User: The target is a bacterial polymerase beta nucleotidyltransferase domain-containing protein: MNLNRSEIFEILEKFAISKGLDFVAVYGSFHYGTQTPNSDIDILIDSSRIITYDELDEWANELEKSTGRKIDLITARLMISSLLCGHVWRLKDYTVIHGEPYVVNKEELLS

The starting design is an 87-residue minibinder: GPEEVFKAFDKVMKKITKKKKYKKARNLLAEVFDELDRRVLKALPDFDPYDAGSFTEEDRKIAQEANAKFVKRQIKKLEKLIKEEEQ

This is the structural model for those sequences.
């Protein structure tokens, strides 16, 4: 069964709520509406708590089962580390599914 | 130099994340990412992590130089855990 964009977004919203995530967004083809039947779902998540690699693996598998699509699940912290290692991310725009981005308190960091 | 430290870090990250058997190393890596996030924002106060297009080559050099010593120490800890978990 091929789920449409709206049905997938509903699944992602329920996922975000069930896991207590602060922020979930889609980017890539599902943001632009250019997805094909073989497109991965590119998902950005964020939370004030540390998300473990075991959680990421488990959640991607869960979402793959519920959406029928390959899942590319990243966190903001992984994205920053990748940029330092010389990788380039093509995250330019995104569609918010749930919440607001977690923002580290810069005043606390600078004090 | 700092660039070589981050190349080494990239290799260790990829090794750890490919296999679930590196549980302790994967746990430490998640903690390293959390601390590195705070350190990068301190070194680059104008960087917006949700706009990756704002991250320049000069930003990368600044952040790498500011954090190479910290990352080098974490690589040592990660490599020790990898060895222990391979046995």
């Amino acid at each position: 069964m091929n789920l449409n964009r709206s049905e997938i977004f509903e699944i992602l919203e329920k996922f975000a709520i069930s896991k207590g995530l602060d922020f979930v967004a889609v980017y890539g083809s599902f943001h632009y509406g250019t997805q094909t039947p073989n497109s991965d779902i590119d998902i950005l998540i964020d939370s004030s708590r540390i998300i473990t690699y075991d959680e990421l693996d488990e959640w991607a598998n869960e979402l793959e089962k519920s959406t029928g699509r390959k899942i590319d699940l990243i966190t903001a912290r992984l994205m920053i580390s990748s940029l330092l290692c010389g990788h380039v991310w093509r995250l330019k725009d995104y569609t918010v599914i749930h919440g607001e981005p977690y923002v580290v308190n810069k005043e606390e960091l600078l004090s | 130099g700092p660039e070589e430290v981050f190349k080494a870090f990239d290799k260790v990250m990829k090794k750890i994340t490919k296999k679930k058997k590196y549980k302790k190393a994967r746990n430490l890596l998640a903690e390293v990412f959390d601390e590195l996030d705070r350190r990068v924002l301190k070194a680059l106060p104008d960087f917006d992590p949700y706009d990756a297009g704002s991250f320049t080559e000069e930003d990368r050099k600044i952040a790498q130089e500011a954090n190479a010593k910290f990352v080098k120490r974490q690589i040592k800890k990660l490599e020790k855990l990898i060895k222990e978990e391979e046995q």

How does it sit?

Expert: The binder's second helix runs along target Y53, R77, I80 and L84. Its first and third helices meet the target around L84 to H87, and a loop sets binder Y50 against target F23, L44 and P101. Nothing here has been made or tested; structures and binding effects alike are computed.

User: The first trial is F6W, in the binder's first helix, where F6 touches target L84 and C85. Is affinity likely to rise or fall?

Expert: Likely neither. The larger ring keeps L84 but loses C85, and the starting design remains the baseline.

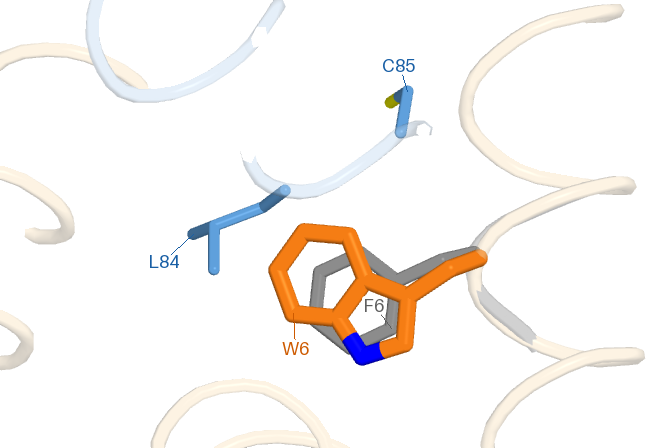
F6W beside target L84 and C85, with the old side chain gray, the new one orange and target residues blue. Here and below, any dashes link polar atoms that lie close in one sampled model; the text counts only contacts that most of the models share.

User: In the second helix, L29 rests against target Y53. Is L29P enhancing, reducing or neutral?

Expert: Predicted to reduce affinity, so it is dropped. Proline still reaches Y53, but it lacks a backbone amide hydrogen and probably strains the helix.

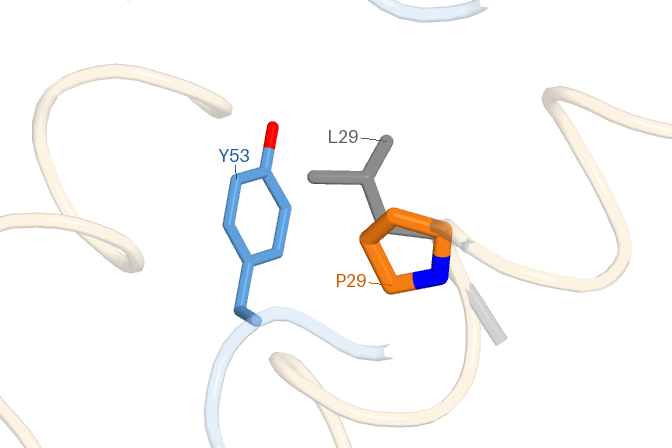
L29P with target Y53.

User: Loop residue F47 grazes target I80, L83 and K106. Any binding benefit from F47N?

Expert: No predicted benefit or harm. Asparagine makes no lasting target contact, suggesting the ring contributes little. The baseline stands.

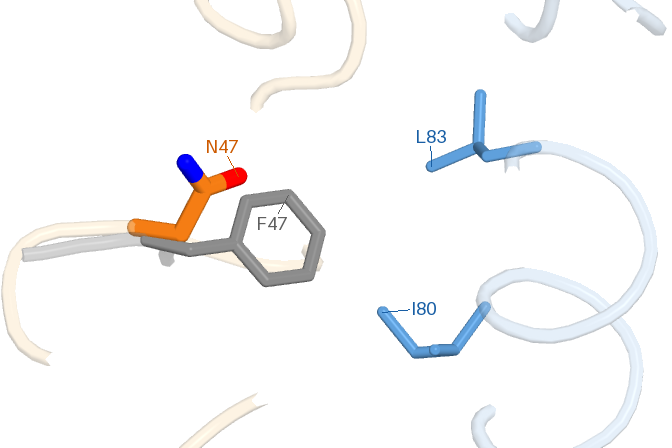
F47N near target I80 and L83.

User: A52, in the same loop, brushes target L83, W89 and L91. Does A52R improve binding?

Expert: No, predicted binding stays about the same, and A52 stays. Arginine contacts target K92 and forms a salt bridge with D93, perhaps offset by small contact losses elsewhere.

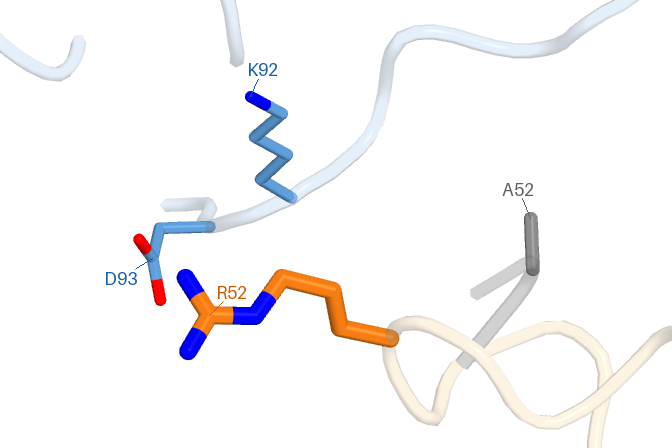
A52R with target K92 and D93, the old binder overlaid on the new pose.

User: F33, midway along the second helix, sits against target Y53, L78 and S81. Would F33H gain or lose affinity?

Expert: It is predicted to gain a great deal, and becomes the baseline. Histidine keeps those contacts, adds target R77, and hydrogen-bonds to Y53 and S81. A polar ring probably satisfies hydroxyls that phenylalanine could only cover.

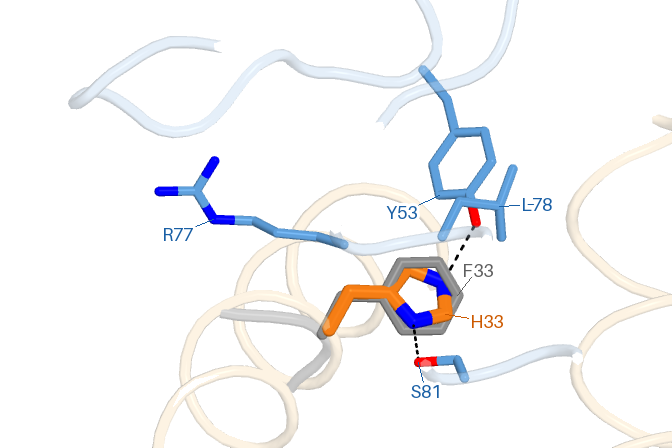
F33H among target Y53, R77, L78 and S81.

User: In the third helix, R60 touches target G86 and hydrogen-bonds to the backbone of L83 and H87. How would you classify R60Y?

Expert: Neutral in the predictions, so R60 stays. Tyrosine loses those bonds but lies against target L83, L84 and G86, which may compensate.

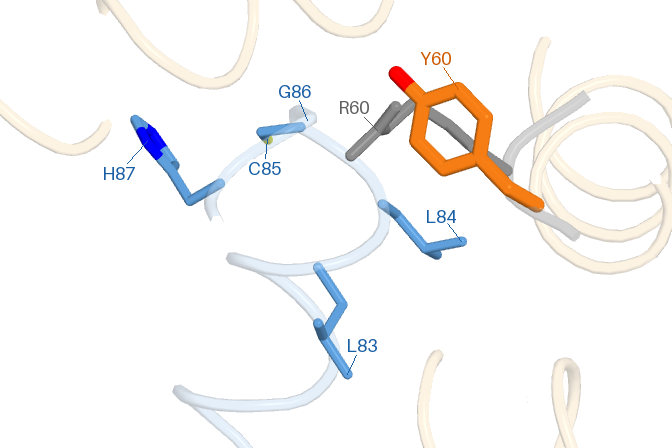
R60Y beside target L83 through H87.

User: N27, in the second helix, has no stable target contact. Anything to gain from N27L?

Expert: No gain or loss is expected. Leucine only skims target T52, probably too lightly to matter, and is not kept.

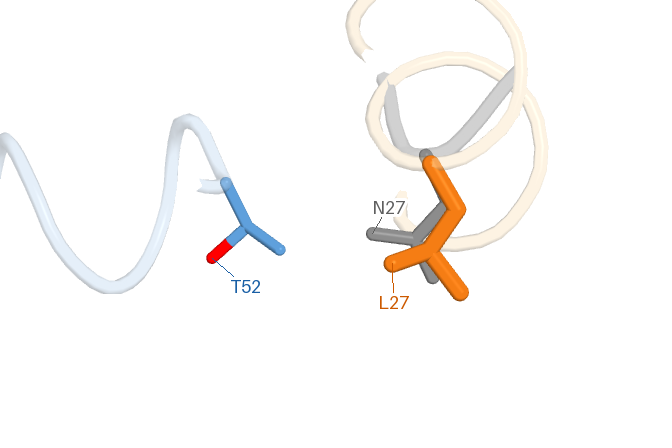
N27L near target T52.

User: In the first helix, D10 touches target C85 and hydrogen-bonds to H87. Does D10N bind better?

Expert: No, modelled binding holds steady. Asparagine keeps C85 but loses H87, so that hydrogen bond seems dispensable. The baseline is unchanged.

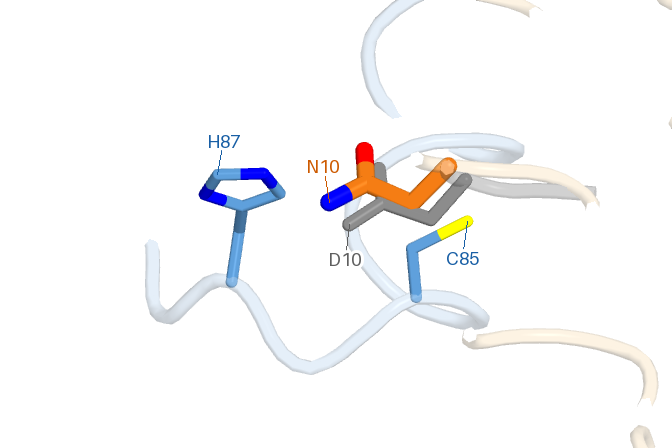
D10N with target C85 and H87.

User: D34, in the second helix, touches target I50 and forms a salt bridge with R77. Which way does D34I move affinity?

Expert: Likely down, so D34 stays. Isoleucine keeps I50 but cannot pair with R77. Binder D37 picks up a salt bridge to that arginine, apparently without making up the loss.

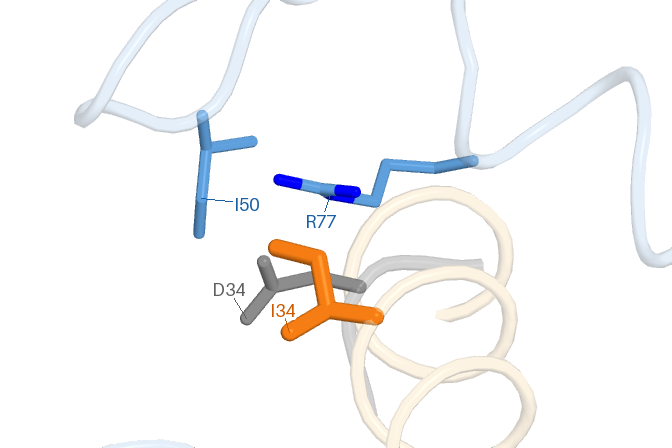
D34I with target I50 and R77.

User: T17, in the first helix, leans on target Y53. Where would you class T17S?

Expert: As affinity-enhancing, by prediction, and it joins F33H in the baseline. Serine is one methyl group smaller and still touches Y53; the contacts do not explain the gain.

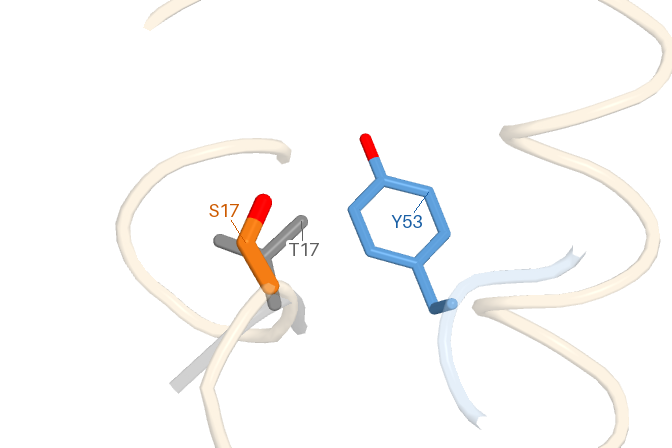
T17S beside target Y53.

User: V40, in the second helix, meets target I80 and L84. Does V40L offer any benefit?

Expert: No computed benefit, and no harm. Leucine covers the same hydrophobic patch, which seems to accept either size. The baseline keeps valine.

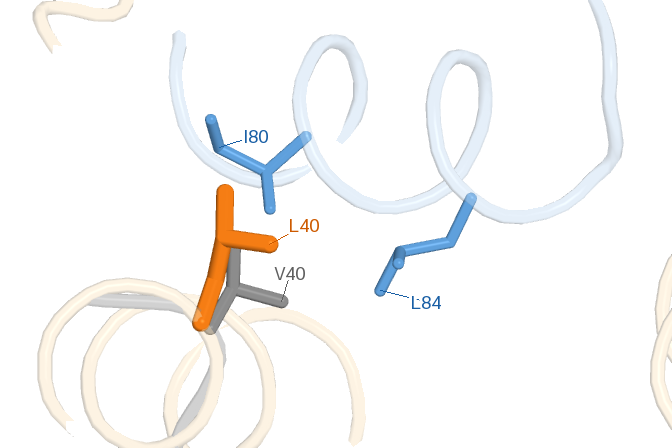
V40L against target I80 and L84.

User: Back to binder F6, against target L84 and C85. Does F6T strengthen binding?

Expert: No, it is predicted to stay about level, and F6 remains. Threonine reaches both residues. Taken with F6W, this suggests size matters little here.

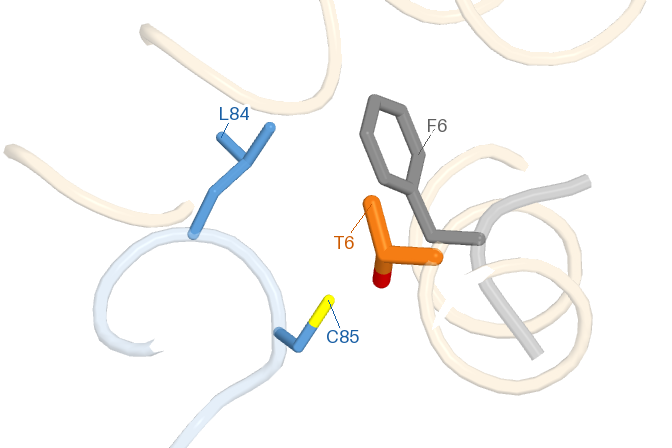
F6T with target L84 and C85.

User: K20, in the loop after the first helix, touches target D57. Is K20N likely to gain or lose affinity?

Expert: Affinity probably holds, and the baseline stands. Asparagine hardly reaches D57, but the lysine has no salt bridge in the baseline, so there may be little to lose.

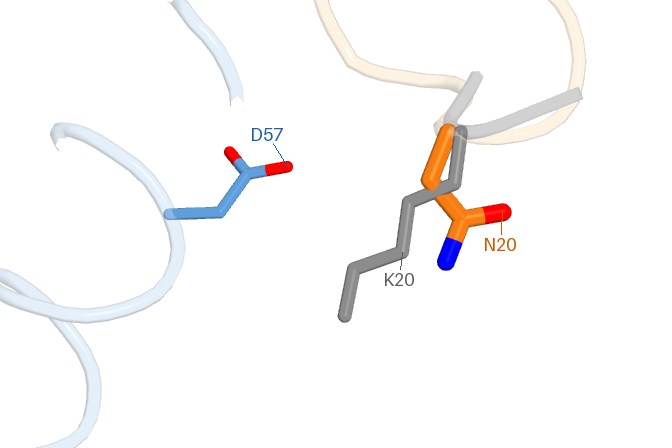
K20N near target D57.

User: R26, early in the second helix, lies against target Y53 and forms salt bridges with D54 and D57. What class is R26I?

Expert: Strongly affinity-reducing in the predictions, so it is discarded. Isoleucine keeps Y53 but loses the salt bridges. Binder K20 now pairs with target D57, yet seems a poor substitute for an arginine spanning the acidic patch.

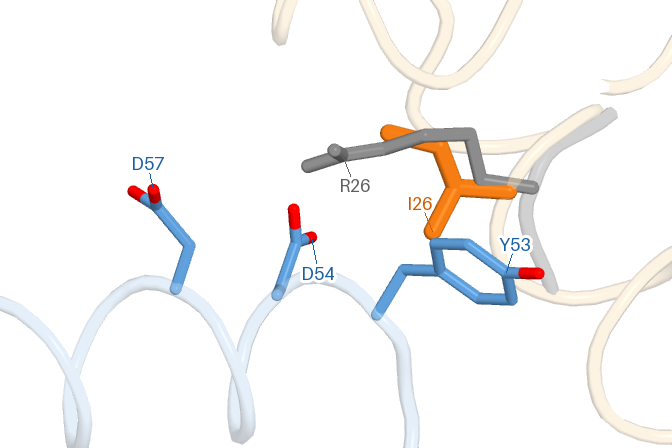
R26I with target Y53, D54 and D57.

User: Loop residue F47 now lightly touches target I80 and L83. Any benefit from F47E?

Expert: None is predicted, nor any penalty, so F47 stays. Glutamate, like asparagine, makes no persistent target contact and may simply face solvent.

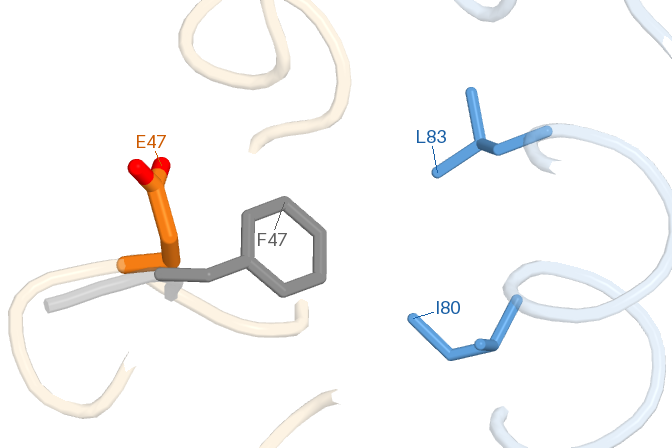
F47E near target I80 and L83.

User: A63, in the third helix, just brushes target L84. Does A63S help binding?

Expert: No, expected binding is about the same. Serine's contact is equally faint, and its hydroxyl finds no target partner. It is not carried forward.

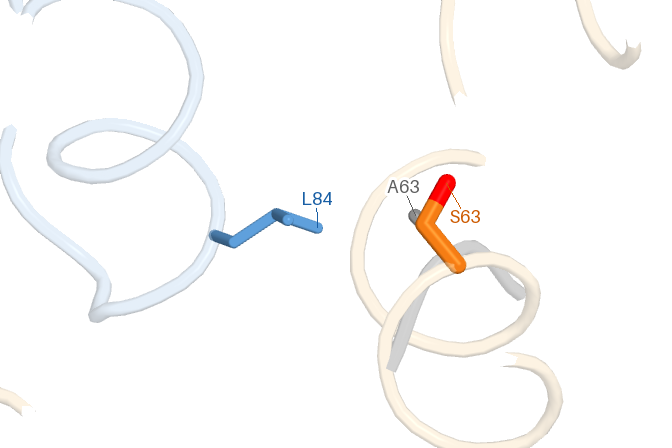
A63S near target L84.

User: L41, late in the second helix, contacts target V104 and L109. Should L41H gain or lose affinity?

Expert: It is likely to gain, and enters the baseline. Histidine keeps V104 and loses L109. Binder F47 gains contact with target I80 and W89, and binder Y50 gains target L91 while losing its hydrogen bond to D46. The neighboring loop may be settling more favorably, though the contacts leave the cause uncertain.

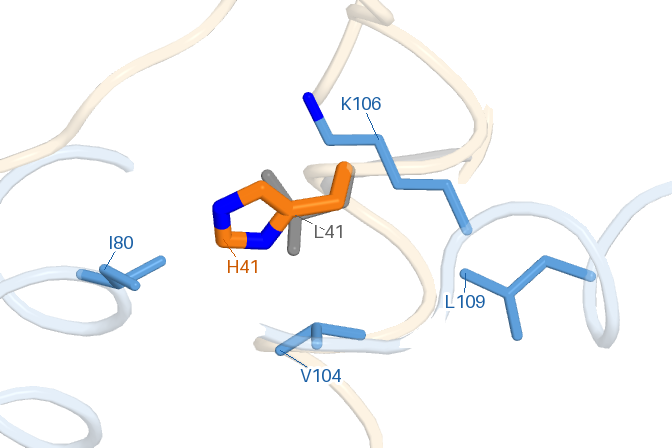
L41H with target I80, V104, K106 and L109.

User: Which design comes out best overall?

Expert: The one carrying F33H, T17S and L41H. It is predicted to bind far better than the start, with a confidently modelled interface.

Its sequence is: GPEEVFKAFDKVMKKISKKKKYKKARNLLAEVHDELDRRVHKALPDFDPYDAGSFTEEDRKIAQEANAKFVKRQIKKLEKLIKEEEQ

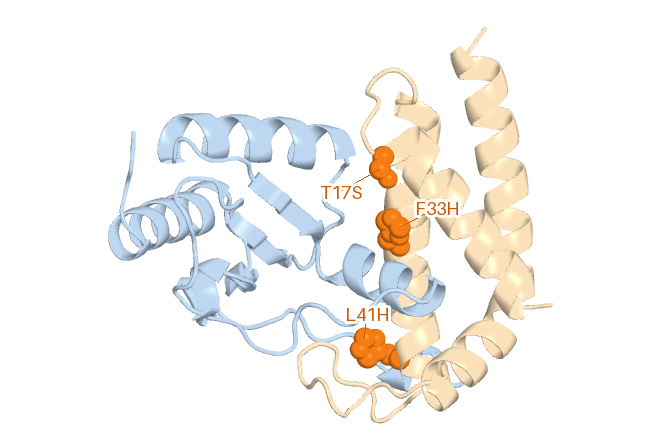
The final complex, with the target pale blue, the binder pale orange and the mutated side chains as orange spheres.

User: What does this target want from a binder?

Expert: The predictions favor matched polar chemistry along the binder's second helix: arginine at 26 for target D54 and D57, histidine at 33 for the hydroxyls of target Y53 and S81, and aspartate at 34 for target R77. They also prefer serine to threonine at binder position 17 and histidine to leucine at 41, for less clear reasons.

Binder L36 and V40 cover the hydrophobic patch at target I80 and L84, and binder Y50 lies against target F23, L44 and P101, though the trials leave L36 and Y50 unprobed. Binder positions 6, 10, 20, 27, 40, 47, 52, 60 and 63 accept the mutations tried with little predicted change, so an extra contact alone is no promise of improvement. The predictions argue against proline within the second helix, and against trading the charges at 26 or 34 for a hydrophobic side chain such as isoleucine.